# A nanobody against an Agriterribacter response regulator

A tryptophan on a surface loop is the landmark of this site on a response regulator from Agriterribacter. The rest of that loop and the neighboring helices offer a mix of hydrophobic, amide and charged side chains. All structures and binding outcomes described here come from computation, and none has been measured.

Target sequence, possibly one domain of the protein: MTGKKIFILDDDRDILDSMRMVLEFKGYTIHTSASVENLKHISEKDPDLLLIDLWMSGVDGSDICRQLKNNTQTRHIPVVIISANANIKELSLNCKADGYLSKPFEIDELLSTVQRYTSNT

Starting nanobody: QVQLVESGGGLVQAGGSLRLSCAASGSVSSAASMGWYRQAPGKQRELVATIIADFLPDYADSVKGRFTISRDNAKNTVYLQMNSLKPEDTAVYYCRHSTVVRREEYEYWGQGTQVTVSS

The two are predicted to dock like this:
Amino acid sequence: MTGKKIFILDDDRDILDSMRMVLEFKGYTIHTSASVENLKHISEKDPDLLLIDLWMSGVDGSDICRQLKNNTQTRHIPVVIISANANIKELSLNCKADGYLSKPFEIDELLSTVQRYTSNT
Amino acid sequence: QVQLVESGGGLVQAGGSLRLSCAASGSVSSAASMGWYRQAPGKQRELVATIIADFLPDYADSVKGRFTISRDNAKNTVYLQMNSLKPEDTAVYYCRHSTVVRREEYEYWGQGTQVTVSS
């Protein structure tokens, strides 16, 4: 979907660069960050989708998701959590994520996931 | 490795205000979670408020609108502003810090500070 804005929070630069390249080729506008600090003012940026890696240095990504969903100014933003954790489905439900993406994933899985959660915005 | 020291507790009349401080010593990431829990006599310790970084707070329903958590990363200090206090807010308030290092979660607790709200 051209013009849809995706914000990706993951501290693995190789993963960020790979996802950005694939998604930009498909016409998405991609903002990447390795730090939760760049979520400051996320309500003003109002992305169409947040992709949050769960296991980052400093903070659990599931806690980030939960707090975004508990805030009236940000809970409308779709959140997909990304993790290699075998319990990702349960973690997704516990943090109120809209969906999840298991690592390792193929390019087609990434694209279908992003399309699914940006088509309703 | 991380030590947390609470201050600012005391006795206050219902409707009054107190400000709690928690100073952290040691290595605390600006992105890590800080928060406040409380425990009244005979009850389980319960969440009051948490903050990630200095801008992503969350509150228990019982304190929403009355309490404000804030964090000064330069001072390694988290604050809890408690307004419109009620006798049911009487408890020992504990500062909590949690962080993730190499996929392992670590948590640290302060010694607690007493808050007593008289009717």

Numbering is sequential along each chain, with no antibody scheme, and mutations always refer to the binder. At the start, CDR2 lies against the target helices carrying V36 to K40 and D63 to N70, while CDR3 follows the target loop from W55 to D60. Each design is built on and compared with the best so far, called the working design.

## CDR2 and the target helices

F55Y+S98N changes a CDR2 phenylalanine resting on target E37, L39 and K40, and a CDR3 serine that grazes target G58. The variant's predicted grip on the target is far looser than before. No reliable pose emerges, so the loss cannot be assigned to the added hydroxyl or to the larger amide.

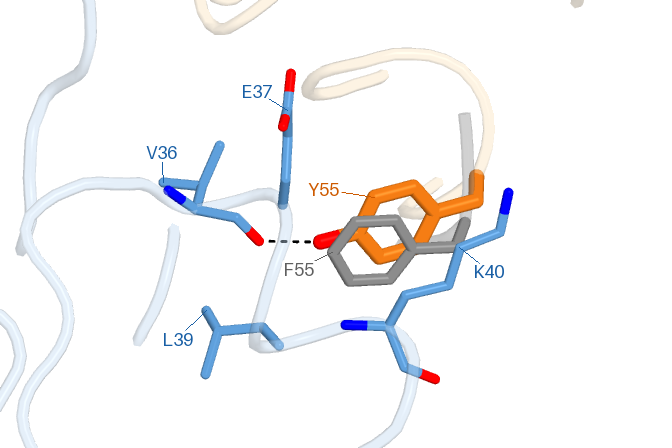
F55Y beside target V36, E37, L39 and K40, with the old side chain gray, the new one orange and target residues blue. Each close-up shows one of several predicted models, with close polar atoms joined by dashes; only those that persist from model to model count as bonds in the text.

I52N+D58E alters CDR2, where I52 sits among target V36, V59, D63, I64 and Q67, and D58 lies against target Q67 and hydrogen-bonds to N70. The bottom line is much poorer predicted binding. The new contacts are uncertain, but putting a polar amide into the largely hydrophobic surroundings of position 52 is a plausible cost.

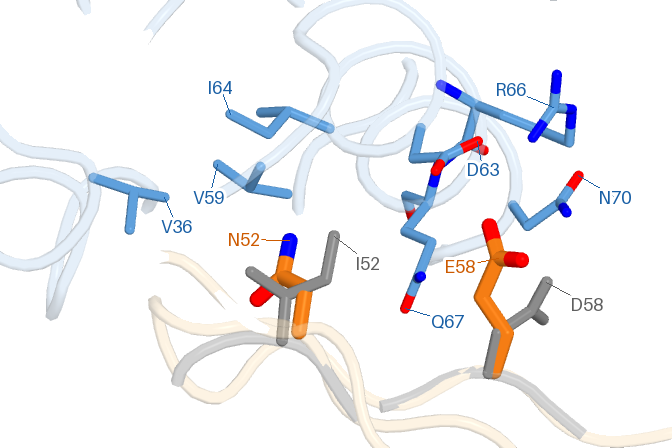
I52N+D58E laid onto the earlier pose, with target V36, V59, D63, I64, Q67 and N70.

F55W+D58Y replaces the ring on target E37, L39 and K40 and the aspartate on target Q67 and N70. Model output indicates improved binding, and this becomes the working design. Binder W55 covers target V36, L39 and K40 and hydrogen-bonds to the V36 backbone, which phenylalanine cannot do. Binder Y58 gives up the hydrogen bond to target N70 but spreads across R66, Q67 and N70. Nearby, binder L56 reaches target L68, and binder D54 eases away from the like charge of target E37. Broader aromatic cover probably helps, though the credit belongs to the pair.

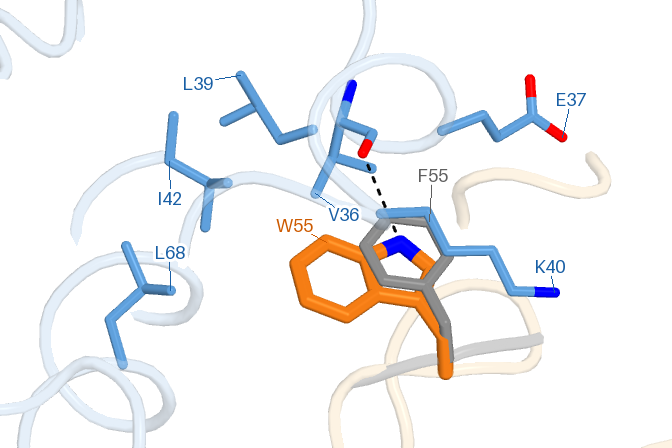
F55W with target V36, E37, L39, K40, I42 and L68.

## The central loop and the adjoining helix

P57T+T99R changes a CDR2 proline that skims target Q67 and N70, and a CDR3 threonine hydrogen-bonded to the backbone of target G58. Placed in the working design, the pair shifts predicted binding very unfavorably. With no dependable pose, the reasons are guesses: arginine may be too long for this spot, or proline may be needed to shape CDR2.

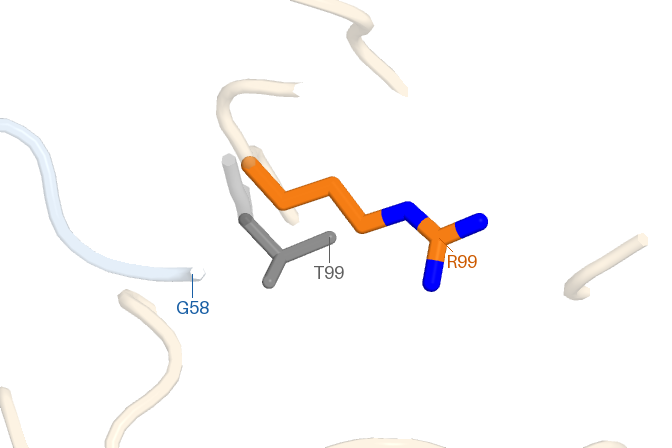
T99R beside target G58.

P57L+Y58T replaces the same lightly touching proline and the tyrosine lying on target R66, Q67 and N70. The modelled grip is far looser, and the nanobody cannot be placed with confidence. Losing a backbone restraint and a broad ring side by side could unsettle this stretch of CDR2.

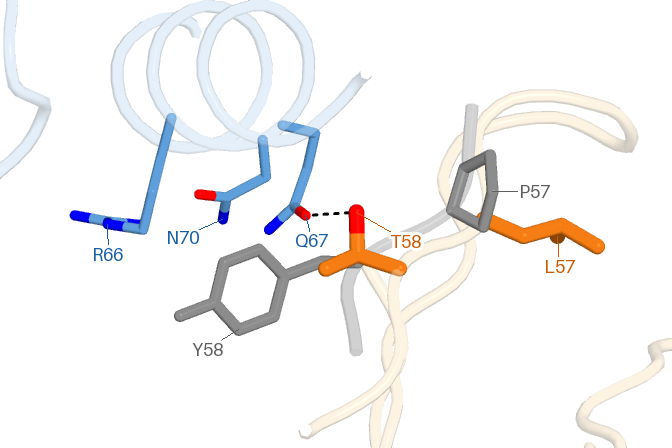
P57L+Y58T with target R66, Q67 and N70.

D54Y+V100Y puts tyrosine in both CDR2 and CDR3. Binder D54 forms a salt bridge with target K40, while V100 rests on target V59 and D60 and makes a backbone-to-backbone hydrogen bond with G58. The prediction comes down to much poorer binding. No trustworthy arrangement is found; the missing salt bridge or a bulky ring against the target loop could be responsible.

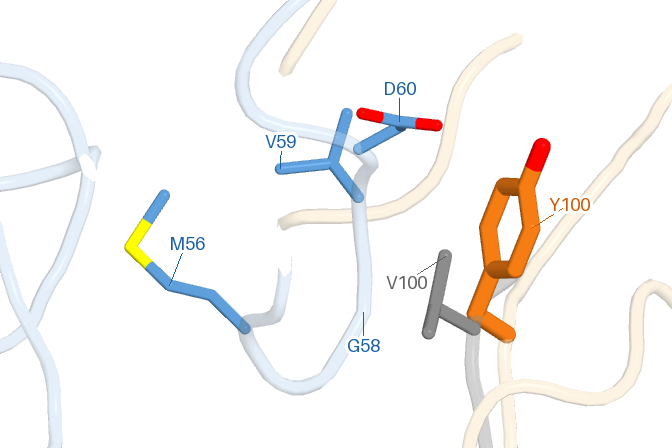
V100Y with target M56, G58, V59 and D60.

L56I+T99D changes the CDR2 leucine that nestles against target I64, Q67 and L68, its backbone bonded to Q67, and the threonine bonded to target G58. The model reports severely impaired binding, with no settled pose. Isoleucine branches closer to the backbone and may fit the helix poorly, while aspartate brings negative charge toward an already acidic region.

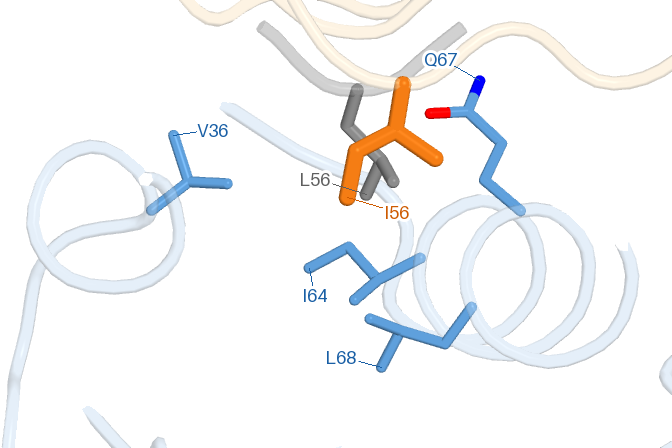
L56I among target V36, I64, Q67 and L68.

T50P+I52K replaces a CDR2 threonine hydrogen-bonded to target Q67 and the isoleucine on the patch around target V36, V59 and I64. In the working design, these mutations move computed binding sharply for the worse. The pose is unresolved, but proline lacks the bonding hydroxyl, and lysine, like asparagine earlier, probably suits a hydrophobic patch badly.

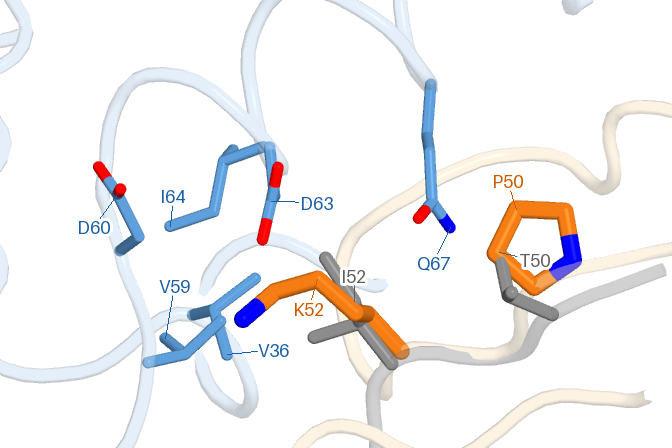
T50P+I52K laid onto the earlier pose, with target V36, V59, D60, D63, I64 and Q67.

## CDR1 and its neighbors

S33N+V100Q changes a CDR1 serine with no lasting target contact and the valine on target G58, V59 and D60. The predicted grip is tighter than before, and both mutations join F55W+D58Y in the working design. Binder N33 hydrogen-bonds to target D63 and Q67. Binder Q100 keeps the valine's contacts and adds hydrogen bonds to the backbone of target L54 and M56, although binder W55 loses its bond to target V36. The longer amides seem to reach polar partners that were out of range, but their separate contributions are unknown.

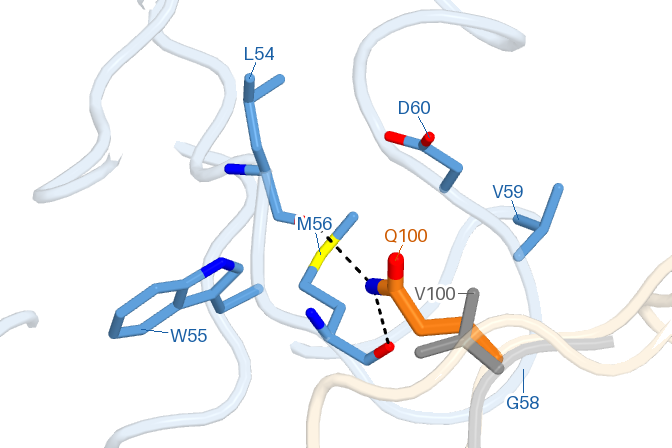
V100Q with target L54, W55, M56, G58, V59 and D60.

A31I+S98K enlarges two small residues: CDR1 A31 only brushes target V36, E37, G58 and V59, and CDR3 S98 only brushes target G58 and D63. The net result is improved predicted binding, and the pair is carried forward. Binder I31 now presses on target V36, E37 and G58, and K98 forms a salt bridge with target D63. Binder E105 no longer sits close to that aspartate, and binder W55 gains a hydrogen bond to target E37. Fuller packing and better charge matching are both likely contributors.

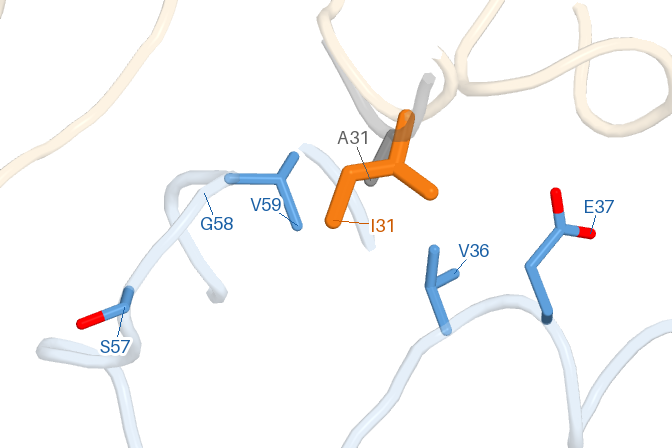
A31I with target V36, E37, S57, G58 and V59.

I31T+P57V changes that isoleucine on target V36, E37 and G58, and the proline at the fringe of target Q67, N70 and N71. Model output shows greatly impaired binding. Binder T31 keeps target V36 and E37 but loses G58, and V57 remains marginal. Binder W55 switches its hydrogen bond from target E37 to the V36 backbone, and Q100 gains one to the backbone of target V59. These modest changes do not explain so large a drop.

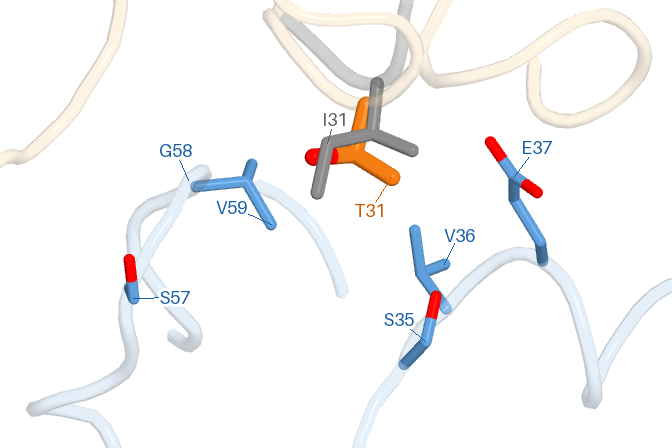
I31T with target S35, V36, E37, S57, G58 and V59.

## The rim and the charged contacts

Y59F+R103G alters a CDR2 tyrosine whose backbone hydrogen-bonds to target N70, and the CDR3 arginine lying against target W55. Added to the working design, the pair shifts expected binding very unfavorably, leaving no credible pose. Phenylalanine could in principle keep a backbone bond, so suspicion leans toward glycine, which removes the cover on the tryptophan and may loosen CDR3.

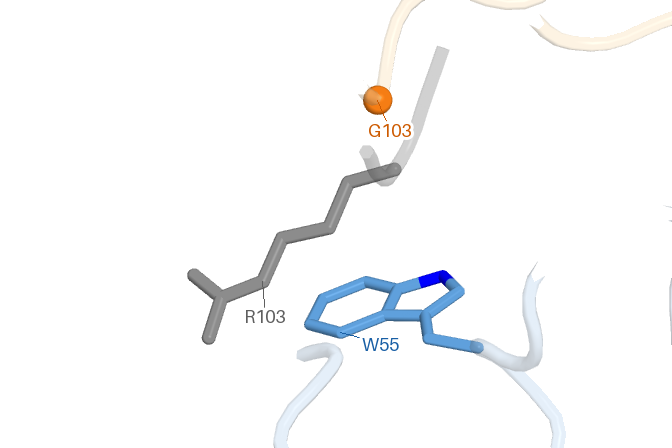
R103G laid onto the earlier pose, beside target W55.

D54E+P57R lengthens the aspartate that pairs with target K40 and is by now near E37 again, and replaces the proline skirting target Q67, N70 and N71. The computed grip is far looser. Binder E54 holds no steady contact, R57 hardly meets the target, and binder W55 loses its bond to target E37. The salt bridge may depend on aspartate's shorter reach, and losing proline may again disturb the loop.

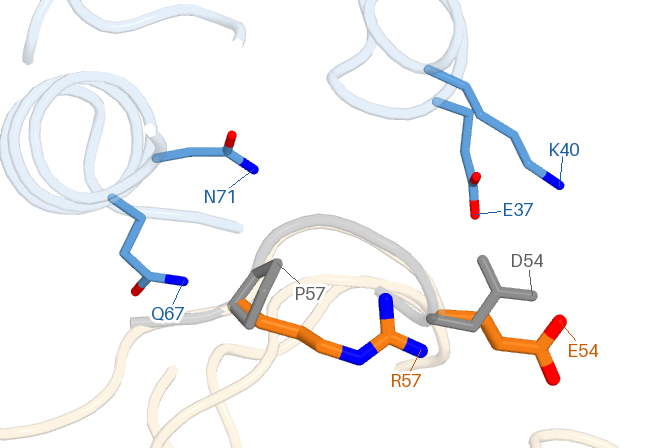
D54E+P57R with target E37, K40, Q67 and N71.

Y58T+Y59T removes adjacent CDR2 rings, the first lying on target R66, Q67 and N70, the second belonging to the residue whose backbone bonds to N70. The upshot is much poorer predicted binding. Binder T58 touches target Q67 and hydrogen-bonds to N70 but misses R66, and T59 loses the backbone bond. Binder framework K64 moves clear of the like-charged target R75, which apparently cannot make up for thinner contact along the helix.

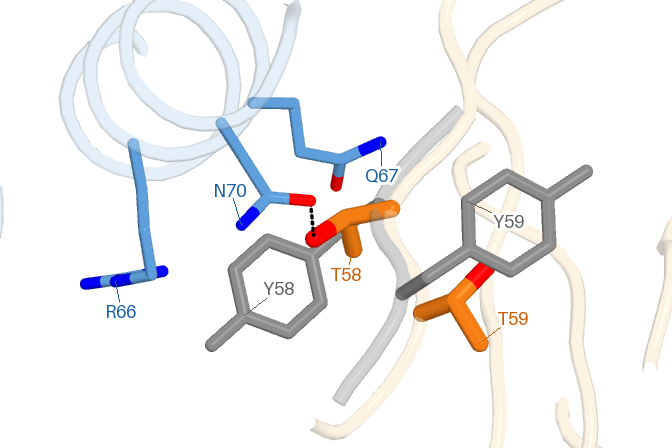
Y58T+Y59T with target R66, Q67 and N70.

D54Y+Y58W replaces the aspartate bridging to target K40 and the tyrosine on target R66, Q67 and N70. The model points to heavily impaired binding. Binder Y54 leans on target K40 and hydrogen-bonds to it, while W58 meets the same residues as the tyrosine did. Binder W55 loses its bond to target E37, and binder K64 again leaves target R75. A neutral contact may be a poor substitute for the salt bridge, though the larger ring at 58 could also be at fault.

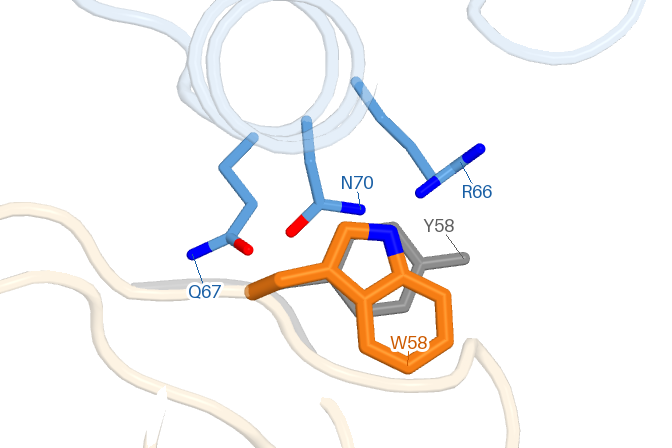
Y58W with target R66, Q67 and N70.

L56A+K98L trims the leucine on target I64, Q67 and L68 and replaces the lysine paired with target D63. In the working design, this shifts predicted binding steeply downward. No pose is reliable, but alanine probably falls short of the hydrophobic patch, and leucine cannot form a salt bridge.

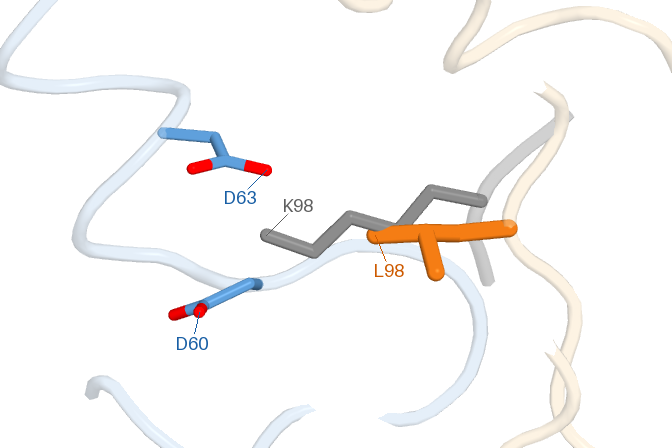
K98L laid onto the earlier pose, with target D60 and D63.

## CDR3 and the tryptophan loop

Q100I+R103Y changes the glutamine bonded to the backbone of target L54, M56 and G58, and the arginine on target W55. The predicted grip is about as tight as before, so the working design stays. Binder I100 loses the side-chain hydrogen bonds but keeps the backbone bond to target G58 and the packing on V59 and D60, and Y103 still covers target W55. Binder T99 regains its bond to target G58, while binder W55 loses its bond to target E37. The preserved backbone pairing and packing may be enough here.

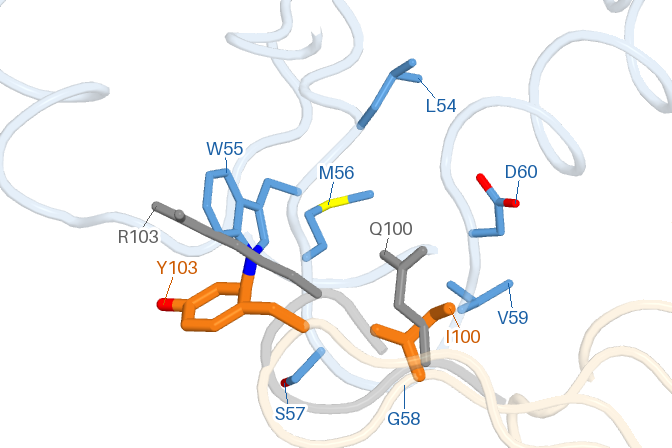
Q100I+R103Y along the target loop from L54 to D60.

A32S+Q100V changes a CDR1 alanine with no stable contact and returns the same loop-bonded glutamine to valine. The bottom line is essentially unaffected predicted binding, and the pair is not kept. Binder S32 grazes target G58, V100 retains target G58, V59 and D60, and T99 again bonds to target G58. The glutamine's bonds to target L54 and M56 thus look dispensable or replaceable, which hints that S33N mattered in the earlier gain without proving it.

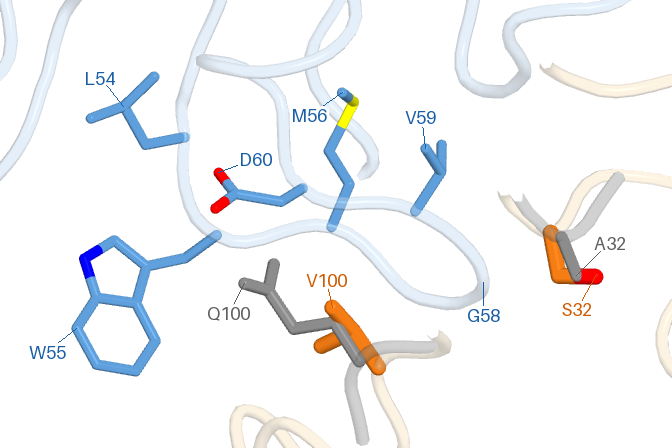
A32S+Q100V with target L54, W55, M56, G58, V59 and D60.

## The whole interface

The best design overall is A31I+S33N+F55W+D58Y+S98K+V100Q. It is predicted to bind far better than the starting nanobody, and its interface is modelled with confidence.

Final sequence: QVQLVESGGGLVQAGGSLRLSCAASGSVSSIANMGWYRQAPGKQRELVATIIADWLPYYADSVKGRFTISRDNAKNTVYLQMNSLKPEDTAVYYCRHKTQVRREEYEYWGQGTQVTVSS

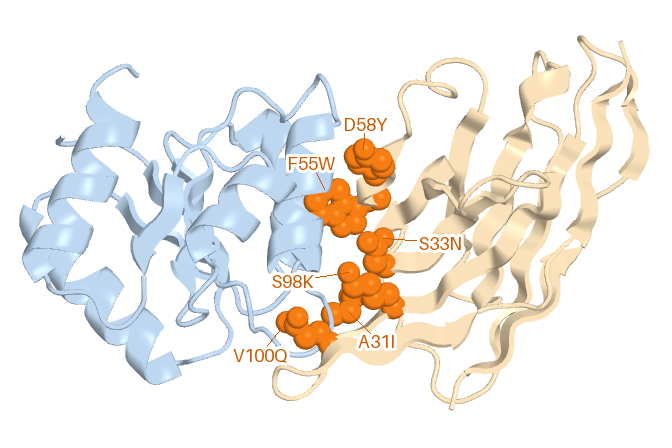
The final complex, with the target pale blue, the binder pale orange and side chains that differ from the start as orange spheres.

Because mutations come in pairs, the preference at any single position is an inference. The predictions favor a hydrophobic CDR2 center, with binder I52 and L56 against the patch around target I64, flanked by tryptophan at binder position 55 and tyrosine at 58. A nonpolar side chain such as isoleucine at binder position 31 extends the packing around target V36.

Around that center, they favor well-placed polar partners: binder N33 and T50 for target Q67, a short acid at 54 for target K40, and lysine at 98 for target D63. CDR3 allows some choice. Binder position 100 accepts glutamine, valine or isoleucine, all keeping the backbone bond to target G58, and either arginine or tyrosine at 103 can cover target W55.

The predictions argue against polar residues at binder position 52, smaller or differently branched ones at 56, charge at 99, tyrosine at 100 and glycine at 103. Every design that replaces binder D54, P57 or the acquired Y58 is also predicted to bind far worse. The proline scarcely meets the target, yet it appears worth keeping, probably for the shape it gives CDR2.